The target is a thioredoxin from Hymenobacteraceae: MKKHLLVFATALALAGCAGSKQSSSEAVHTGINPNENREEKTATGETILIGPITRVAFDQAPYSGWFHPAYQRYTPNAKIMEELTPLLENVTFKAFVGSWCIDTQRDLPRLFKVLDVGRVPLTKLQMVSLREDKTTWTGEEKQYNVTAVPTFIVYNKEGKELGRIVEVAYPTIEMQLLNIIKGTEKK

The starting design is a minibinder of 63 residues: MMTFEELREALKRVPDVDREEYRELFDYSDRHGDPPDPDTPEGKRIIRLMQNAEFRYEDYLEQ

The two are predicted to dock like this:
């Protein structure tokens, strides 16, 4: 089952349209900074994202294979979003993720859906993708004390960390964000 | 999130489920009621297992 999901996404990228689409993404369709959205192969040959990443990475196989369905399927709670949306104007986010990680594949698309419904500009979200050992070439994971993915960190306007969601959100991403920003999260 | 019993029943519909993978979840449920306590390391770990099962097998669970 896990192999089927991962292999399906990889197989679609390689078997269906890999040559043509990959060439177009690299040469023609990217305004991508060459230091962003870099890829690396794992010991098992899986291609993963490493370092600074942007949303455009998730428009392409294999990442679109898990991102798009999870994004489309998630509906943030409307009552929670009504309260959360005005508060989102005053915060920024940093996310540490792993494209190989099922927890990331579950919750990163959901975070994007919450931020999109909340009309948060993408410039307020910075993302860093880590290897399976939770490292990256910039060393940012150590600077931010990140040892698990996904980790979603919330900052106020002064750059002070208000809280973070680590590995799993409960009961939902939007509710936990609301509690973090309001200072009502139980520890 | 599904209750322990809802998840237990739903996983019967999933082919090739590794029973050992979910033993910790159901052992916890035998000693504790729904929902798991999110304020403890054990409860958070169980919540993660439940959410991953719901996500991984959603095609079988939402039928």
């Amino acid at each position: 089952m896990k192999k089927h999901l991962l292999v399906f996404a990889t197989a679609l990228a390689l078997a269906g349209c890999a040559g043509s689409k990959q060439s177009s993404s690299e040469a023609v369709h990217t305004g991508i900074n060459p230091n962003e959205n870099r890829e690396e192969k794992t010991a098992t040959g899986e291609t993963i994202l490493i370092g600074p990443i942007t949303r455009v990475a998730f428009d392409q196989a294999p990442y679109s294979g898990w991102f798009h369905p999870a994004y489309q399927r998630y509906t943030p709670n409307a009552k929670i979003m009504e309260e959360l949306t005005p508060l989102l104007e005053n915060v920024t986010f940093k996310a540490f993720v792993g494209s190989w990680c099922i927890d990331t594949q579950r919750d990163l698309p959901r975070l994007f859906k919450v931020l999109d419904v909340g009309r948060v500009p993408l410039t307020k979200l910075q993302m860093v993708s880590l290897r399976e050992d939770k490292t990256t070439w910039t060393g940012e994971e150590k600077q931010y004390n990140v040892t698990a993915v996904p980790t979603f960190i919330v900052y106020n306007k002064e750059g002070k960390e208000l809280g973070r969601i680590v590995e799993v959100a409960y009961p939902t991403i939007e509710m936990q964000l609301l509690n973090i920003i309001k200072g009502t999260e139980k520890k | 999130m599904m209750t322990f019993e809802e998840l237990r029943e739903a996983l019967k519909r999933v082919p090739d489920v590794d029973r050992e993978e979910y033993r910790e979840l159901f052992d916890y449920s035998d000693r504790h009621g729904d929902p798991p306590d999110p304020d403890t390391p054990e409860g958070k770990r169980i919540i993660r297992l439940m959410q991953n099962a719901e996500f991984r097998y959603e095609d079988y669970l939402e039928q």

The site combines a helical region of the target, including Ala70, Arg73, Ile102, Asp103, Gln105 and Arg106, with a loop running through Val166 to Tyr170. The binder addresses it mainly with its third helix. All structures and outcomes here reflect a computer model's assessment of the interface, and none is a laboratory measurement.

Each variant is built from the baseline, the best design so far, and compared with it. Residues belong to the binder unless assigned to the target.

## Variant 1

Changing Pro35 to Ala and Phe55 to Asp gives weaker predicted binding than the baseline. Phe55, on the third helix, lies against target Ala70, Ile102, Gln105 and Arg106. Aspartate trades this packing for a salt bridge to target Arg106, apparently a poor exchange. The binder also shifts, and Gln51 loses its hydrogen bond to the backbone of target Ala169. Loop position 35 only grazes target Tyr170 with either residue.

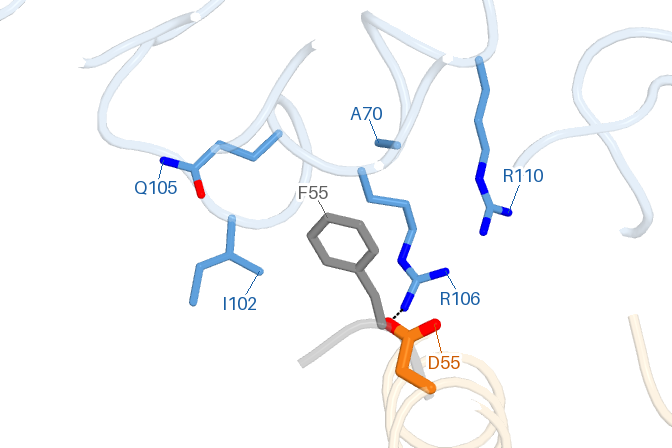
Phe55 to Asp, with the old side chain gray, the new one orange, and target residues including Ile102 and Arg106 blue. The close-ups each come from a single predicted structure, whose polar contacts are dashed; a bond that most other predictions lack is treated as absent in the text.

## Variant 2

With Glu58 to Trp and Tyr60 to Leu, computed binding comes out about equal to the baseline, which is retained. On the third helix, tryptophan loses the glutamate's salt bridge to target Arg73 but still rests against that residue as the binder shifts. Ring packing may compensate for the lost charge pair. Position 60 has no stable contact in either form.

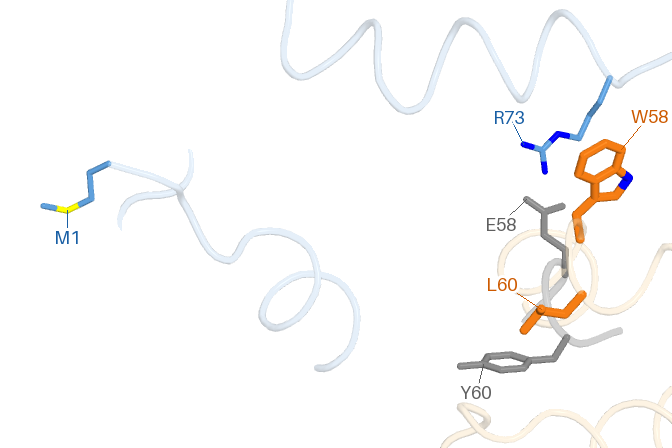
Glu58 to Trp and Tyr60 to Leu, with target Met1 and Arg73.

## Variant 3

The binder with Lys44 to Tyr and Ile47 to Val is predicted to match the baseline, so neither substitution is kept. Both third-helix positions preserve their contacts: residue 44 meets target Val168 and hydrogen-bonds to the backbone of target Val166, while the smaller valine still reaches target Tyr170. Glu58 gains a salt bridge to target Arg110, without evident net benefit.

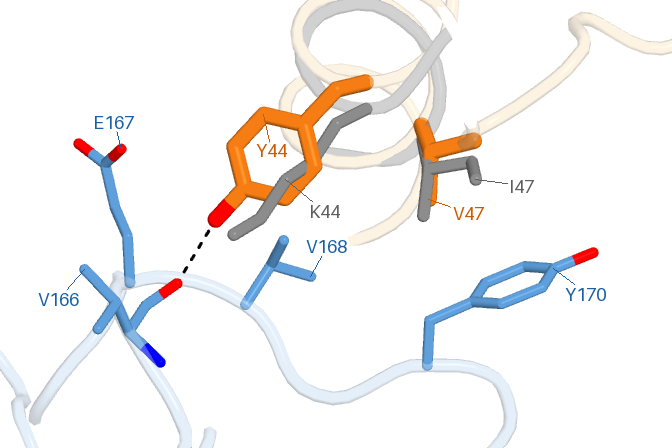
Lys44 to Tyr and Ile47 to Val, with target Val166, Val168 and Tyr170.

## Variant 4

Set against the baseline, the variant carrying Lys44 to Trp and Phe55 to Glu is predicted to bind far more weakly. The model cannot place it reliably, so its contacts are unknown. An acid again replaces the packed ring at 55, a plausible cause, although the bulky tryptophan may contribute.

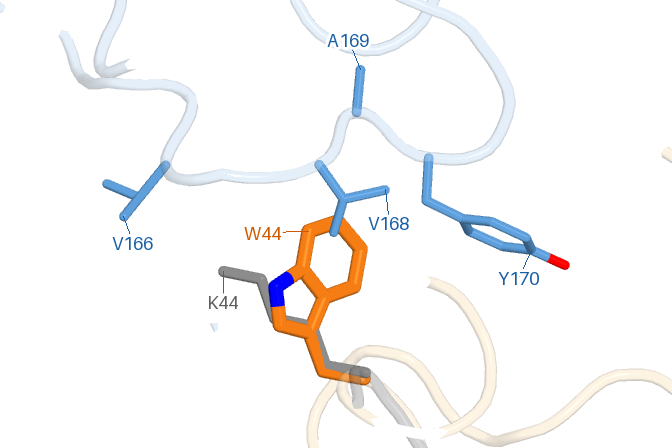
Lys44 to Trp, overlaid on the baseline pose, with target Val166, Val168 and Tyr170.

## Variant 5

With Phe55 to Tyr and Tyr60 to Phe, modelled binding comes out weaker than the baseline's. Tyr55 keeps target Ile102 and Arg106 but loses target Ala70 and Gln105, and the binder moves. Since position 60 still makes no regular contact, the likelier explanation is that the added hydroxyl at 55 fits this patch poorly.

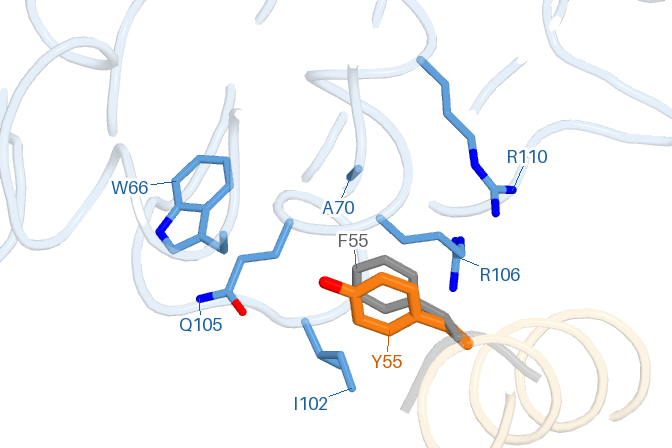
Phe55 to Tyr, with target Ala70, Ile102, Gln105 and Arg106.

## Variant 6

The binder with Arg48 to Phe and Phe55 to Asp falls far below the baseline in the prediction, and no dependable complex emerges. In the baseline, Arg48 extends from the third helix to form salt bridges with target Asp103 and Glu167. Phenylalanine cannot supply that charge, which probably compounds the loss of the ring at 55.

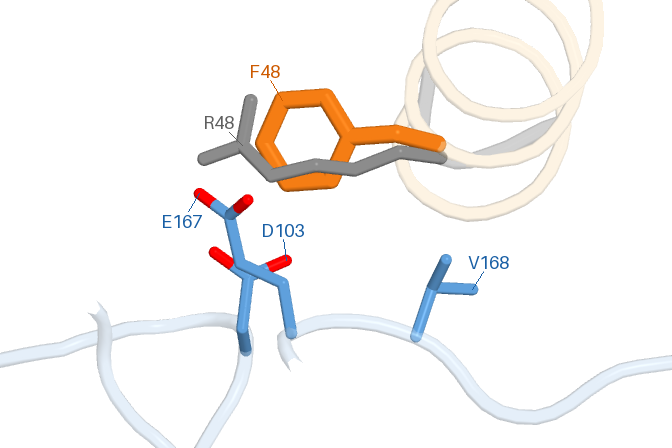
Arg48 to Phe, overlaid on the baseline pose, with target Asp103, Glu167 and Val168.

## Variant 7

Changing Thr3 to Ser and Lys44 to Arg gives tighter predicted binding, and both substitutions enter the baseline. The contacts do not explain the gain. Position 3, in a loop, has no lasting contact before or after, and Arg44 only brushes target Val166 and Val168, where lysine made a hydrogen bond and packed.

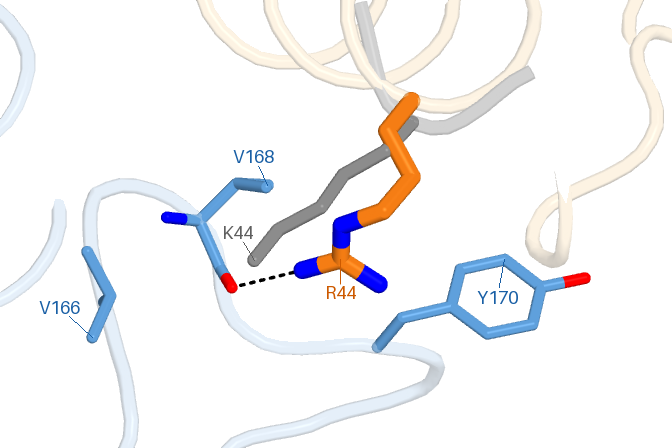
Lys44 to Arg, with target Val166, Val168 and Tyr170.

## Variant 8

With Gln51 to Tyr and Asn52 to Lys, predicted binding comes out far weaker than the new baseline's, and the binder's placement is uncertain. The original amides sit midway along the third helix. Gln51 hydrogen-bonds to target Arg106 and the backbone of target Ala169, and Asn52 to target Asp103 and Arg106. A large ring and a long cation probably cannot reproduce this network, and lysine may repel the target's arginine.

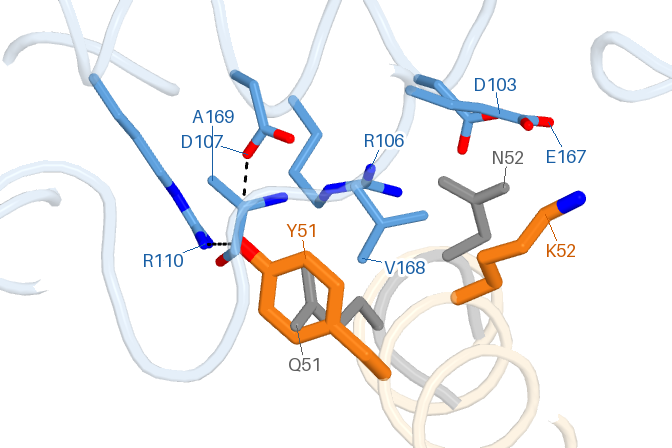
Gln51 to Tyr and Asn52 to Lys, with target Asp103, Arg106 and Ala169.

## Variant 9

The binder with Arg44 to Thr and Phe55 to Leu is predicted to underperform the baseline by a wide margin. It has no well-defined docking position. Arg44 makes only glancing contact in the baseline, so suspicion falls on leucine, which is hydrophobic but lacks phenylalanine's broad, flat face. The pair does not isolate that effect.

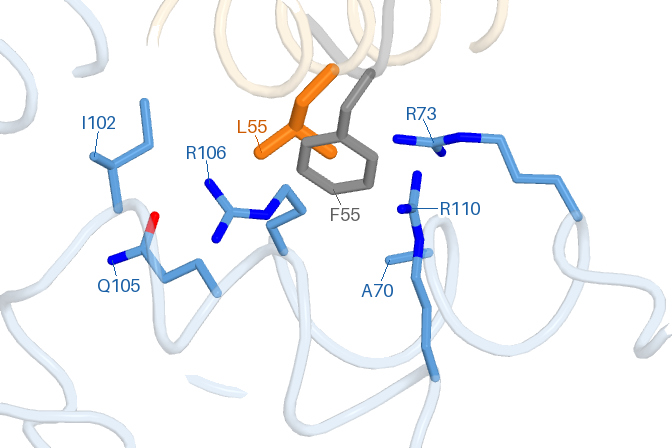
Phe55 to Leu, with target Ala70, Ile102, Gln105 and Arg106.

## Variant 10

Compared with the baseline, the variant carrying Tyr22 to Arg and Asp39 to Ser is expected to bind about equally, and it is set aside. Position 22, on the second helix, loses a faint contact with target Ile102, while loop position 39 has no settled partner either way. Glu58 again gains a salt bridge to target Arg110.

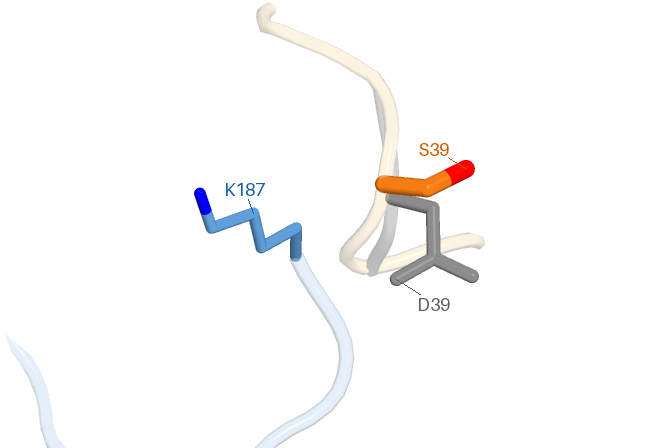
Asp39 to Ser, with target Lys187.

## Variant 11

With Pro38 to Ser and Arg48 to Leu, computed binding comes out far weaker than the baseline's, with no trustworthy arrangement of the chains. In the baseline, loop residue Pro38 lies against target Tyr170. Serine offers less nonpolar surface, and leucine cannot pair with target Asp103 and Glu167, so either loss could matter.

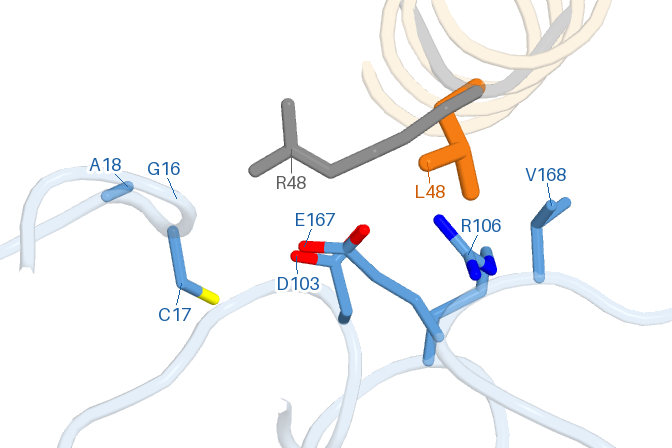
Arg48 to Leu, overlaid on the baseline pose, with target Asp103, Glu167 and Val168.

## Variant 12

The binder with Asn52 to Tyr and Phe55 to Tyr trails far behind the baseline in predicted binding and cannot be positioned with confidence. The original residues, about a helical turn apart, both touch target Ile102. Enlarging them may crowd that surface and disrupt the hydrogen bonds from position 52 to target Asp103 and Arg106.

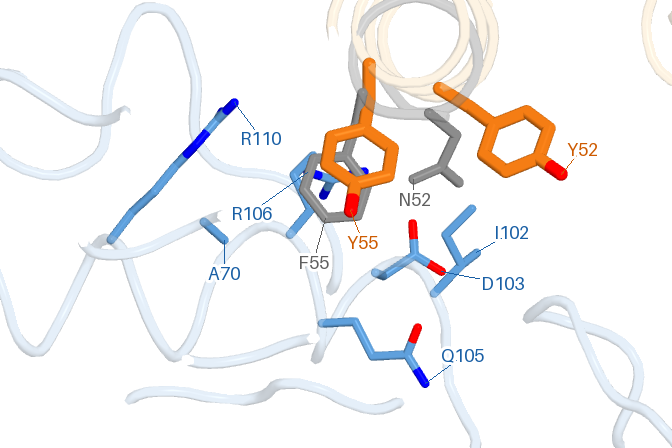
Asn52 to Tyr and Phe55 to Tyr, overlaid on the baseline pose, with target Ile102, Asp103 and Arg106.

## Variant 13

Changing Ile47 to Arg and Arg48 to Glu gives far weaker predicted binding than the baseline, and the bound geometry is unresolved. Charge offers a likely reason. Glutamate would face the target's acidic Asp103 and Glu167, while arginine would replace a hydrophobic partner of target Tyr170.

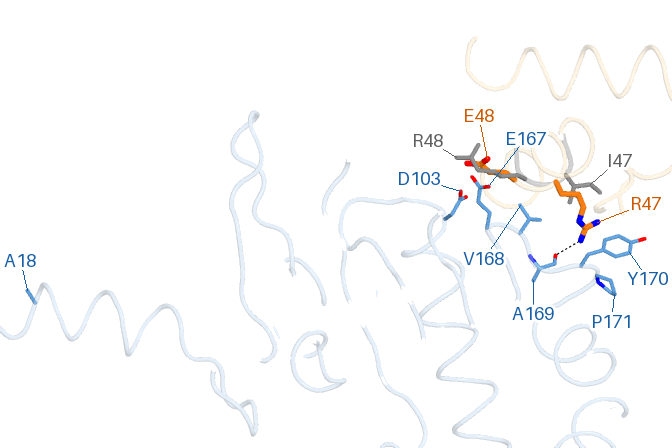
Ile47 to Arg and Arg48 to Glu, with target Asp103, Glu167 and Tyr170.

## Variant 14

With Phe55 to Tyr and Glu62 to Lys, modelled binding comes out far weaker than the baseline's. Tyrosine again loses contact with target Ala70 and Gln105. Position 62, at the end of the third helix, has no persistent contact in either form, so the size of the drop is unexplained. Glu62 pairs with target Arg73 in the starting design, however, and lysine might be repelled there.

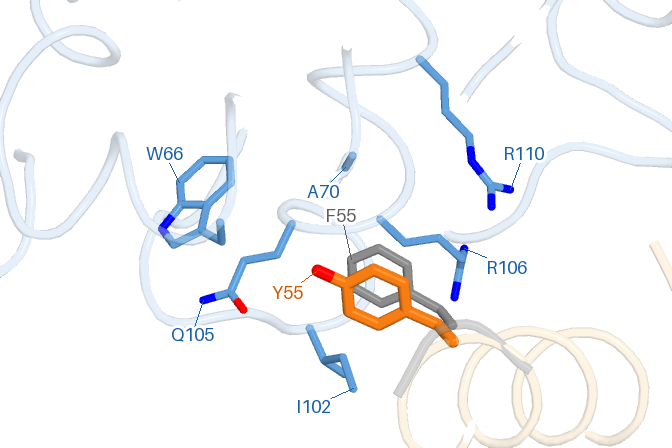
Phe55 to Tyr, with target Ala70, Ile102, Gln105 and Arg106.

## Variant 15

The binder with Arg13 to Leu and Asp39 to Asn is predicted to outbind the baseline, and both substitutions are carried forward. Position 13, on the first helix, makes no consistent contact, and Asn39 just reaches target Lys186. The binder shifts, and Glu58 gains a salt bridge to target Arg110. That bridge also appears in variants 3 and 10 without improvement, so the cause remains uncertain.

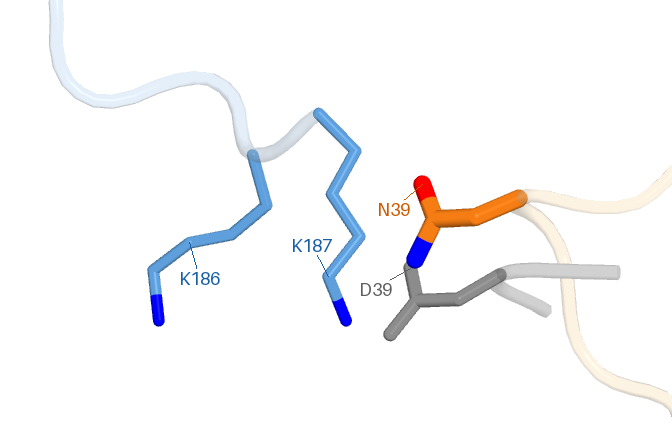
Asp39 to Asn, with target Lys186 and Lys187.

## Variant 16

Against this new baseline, the variant carrying Asn39 to Gln and Arg48 to Leu is predicted to bind far more weakly. Leu48 still packs against target Glu167 and Val168, but the salt bridges to target Asp103 and Glu167 disappear. Gln39 gives up only a marginal contact with target Lys186, which suggests that the missing charge at 48 is the main cost.

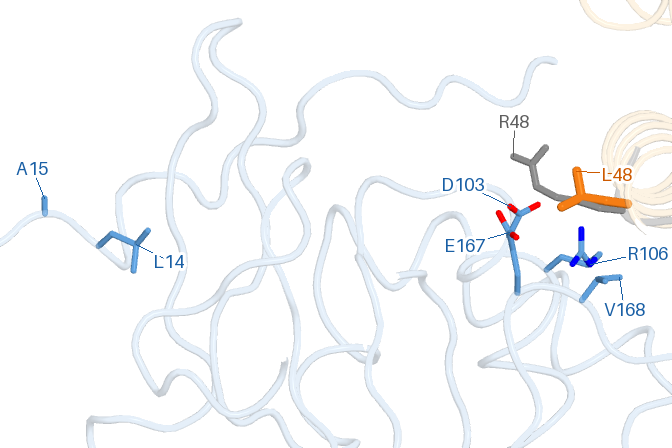
Arg48 to Leu, with target Asp103, Glu167 and Val168.

## Variant 17

With Asn39 to Asp and Ile47 to Met, computed binding comes out far weaker than the baseline's. Residue 39 still skims target Lys186, and methionine keeps target Tyr170 while adding target Val168, so the contacts do not account for the decline. Restoring aspartate may undo the earlier gain, or flexible methionine may fit less well than a branched side chain.

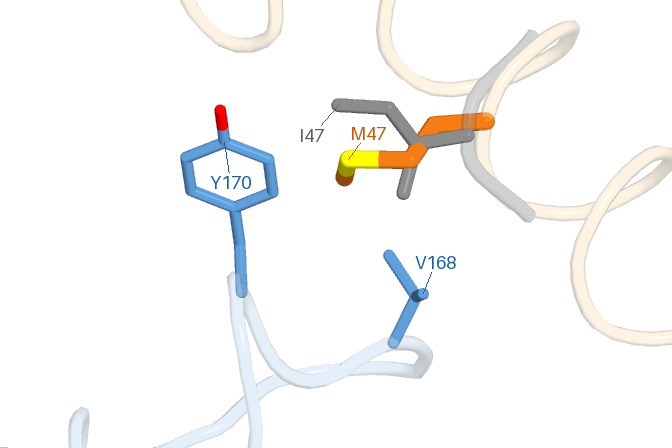
Ile47 to Met, with target Val168 and Tyr170.

## The resulting design

The best design is variant 15, which carries Thr3 to Ser, Arg13 to Leu, Asp39 to Asn and Lys44 to Arg. Its interface is modelled with confidence, and its predicted binding is far better than the starting design's.

Its sequence is: MMSFEELREALKLVPDVDREEYRELFDYSDRHGDPPDPNTPEGRRIIRLMQNAEFRYEDYLEQ

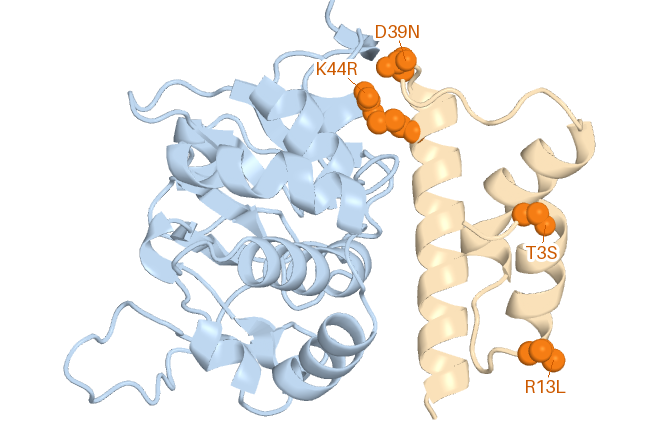
The final complex, with the target pale blue, the binder pale orange and the side chains that differ from the start as orange spheres.

## What the target asks of a binder

Because substitutions come in pairs, conclusions about single positions are inferences. The predictions favor an intact center on the third helix: phenylalanine at 55 for the patch around target Ile102, arginine at 48 for target Asp103 and Glu167, and hydrogen-bonding amides at 51 and 52 around target Arg106. On one flank, Pro38 and a branched hydrophobic residue at 47 cover target Tyr170. On the other, Glu58 and Asp59 pair with target Arg73, and Glu58 with target Arg110, although tryptophan appears tolerated at 58.

The predicted gains come from substitutions at the edge of the interface or away from it. The predictions disfavor an acid, leucine or even tyrosine at 55, loss or reversal of the charge at 48, and bulky replacements for the amides at 51 and 52.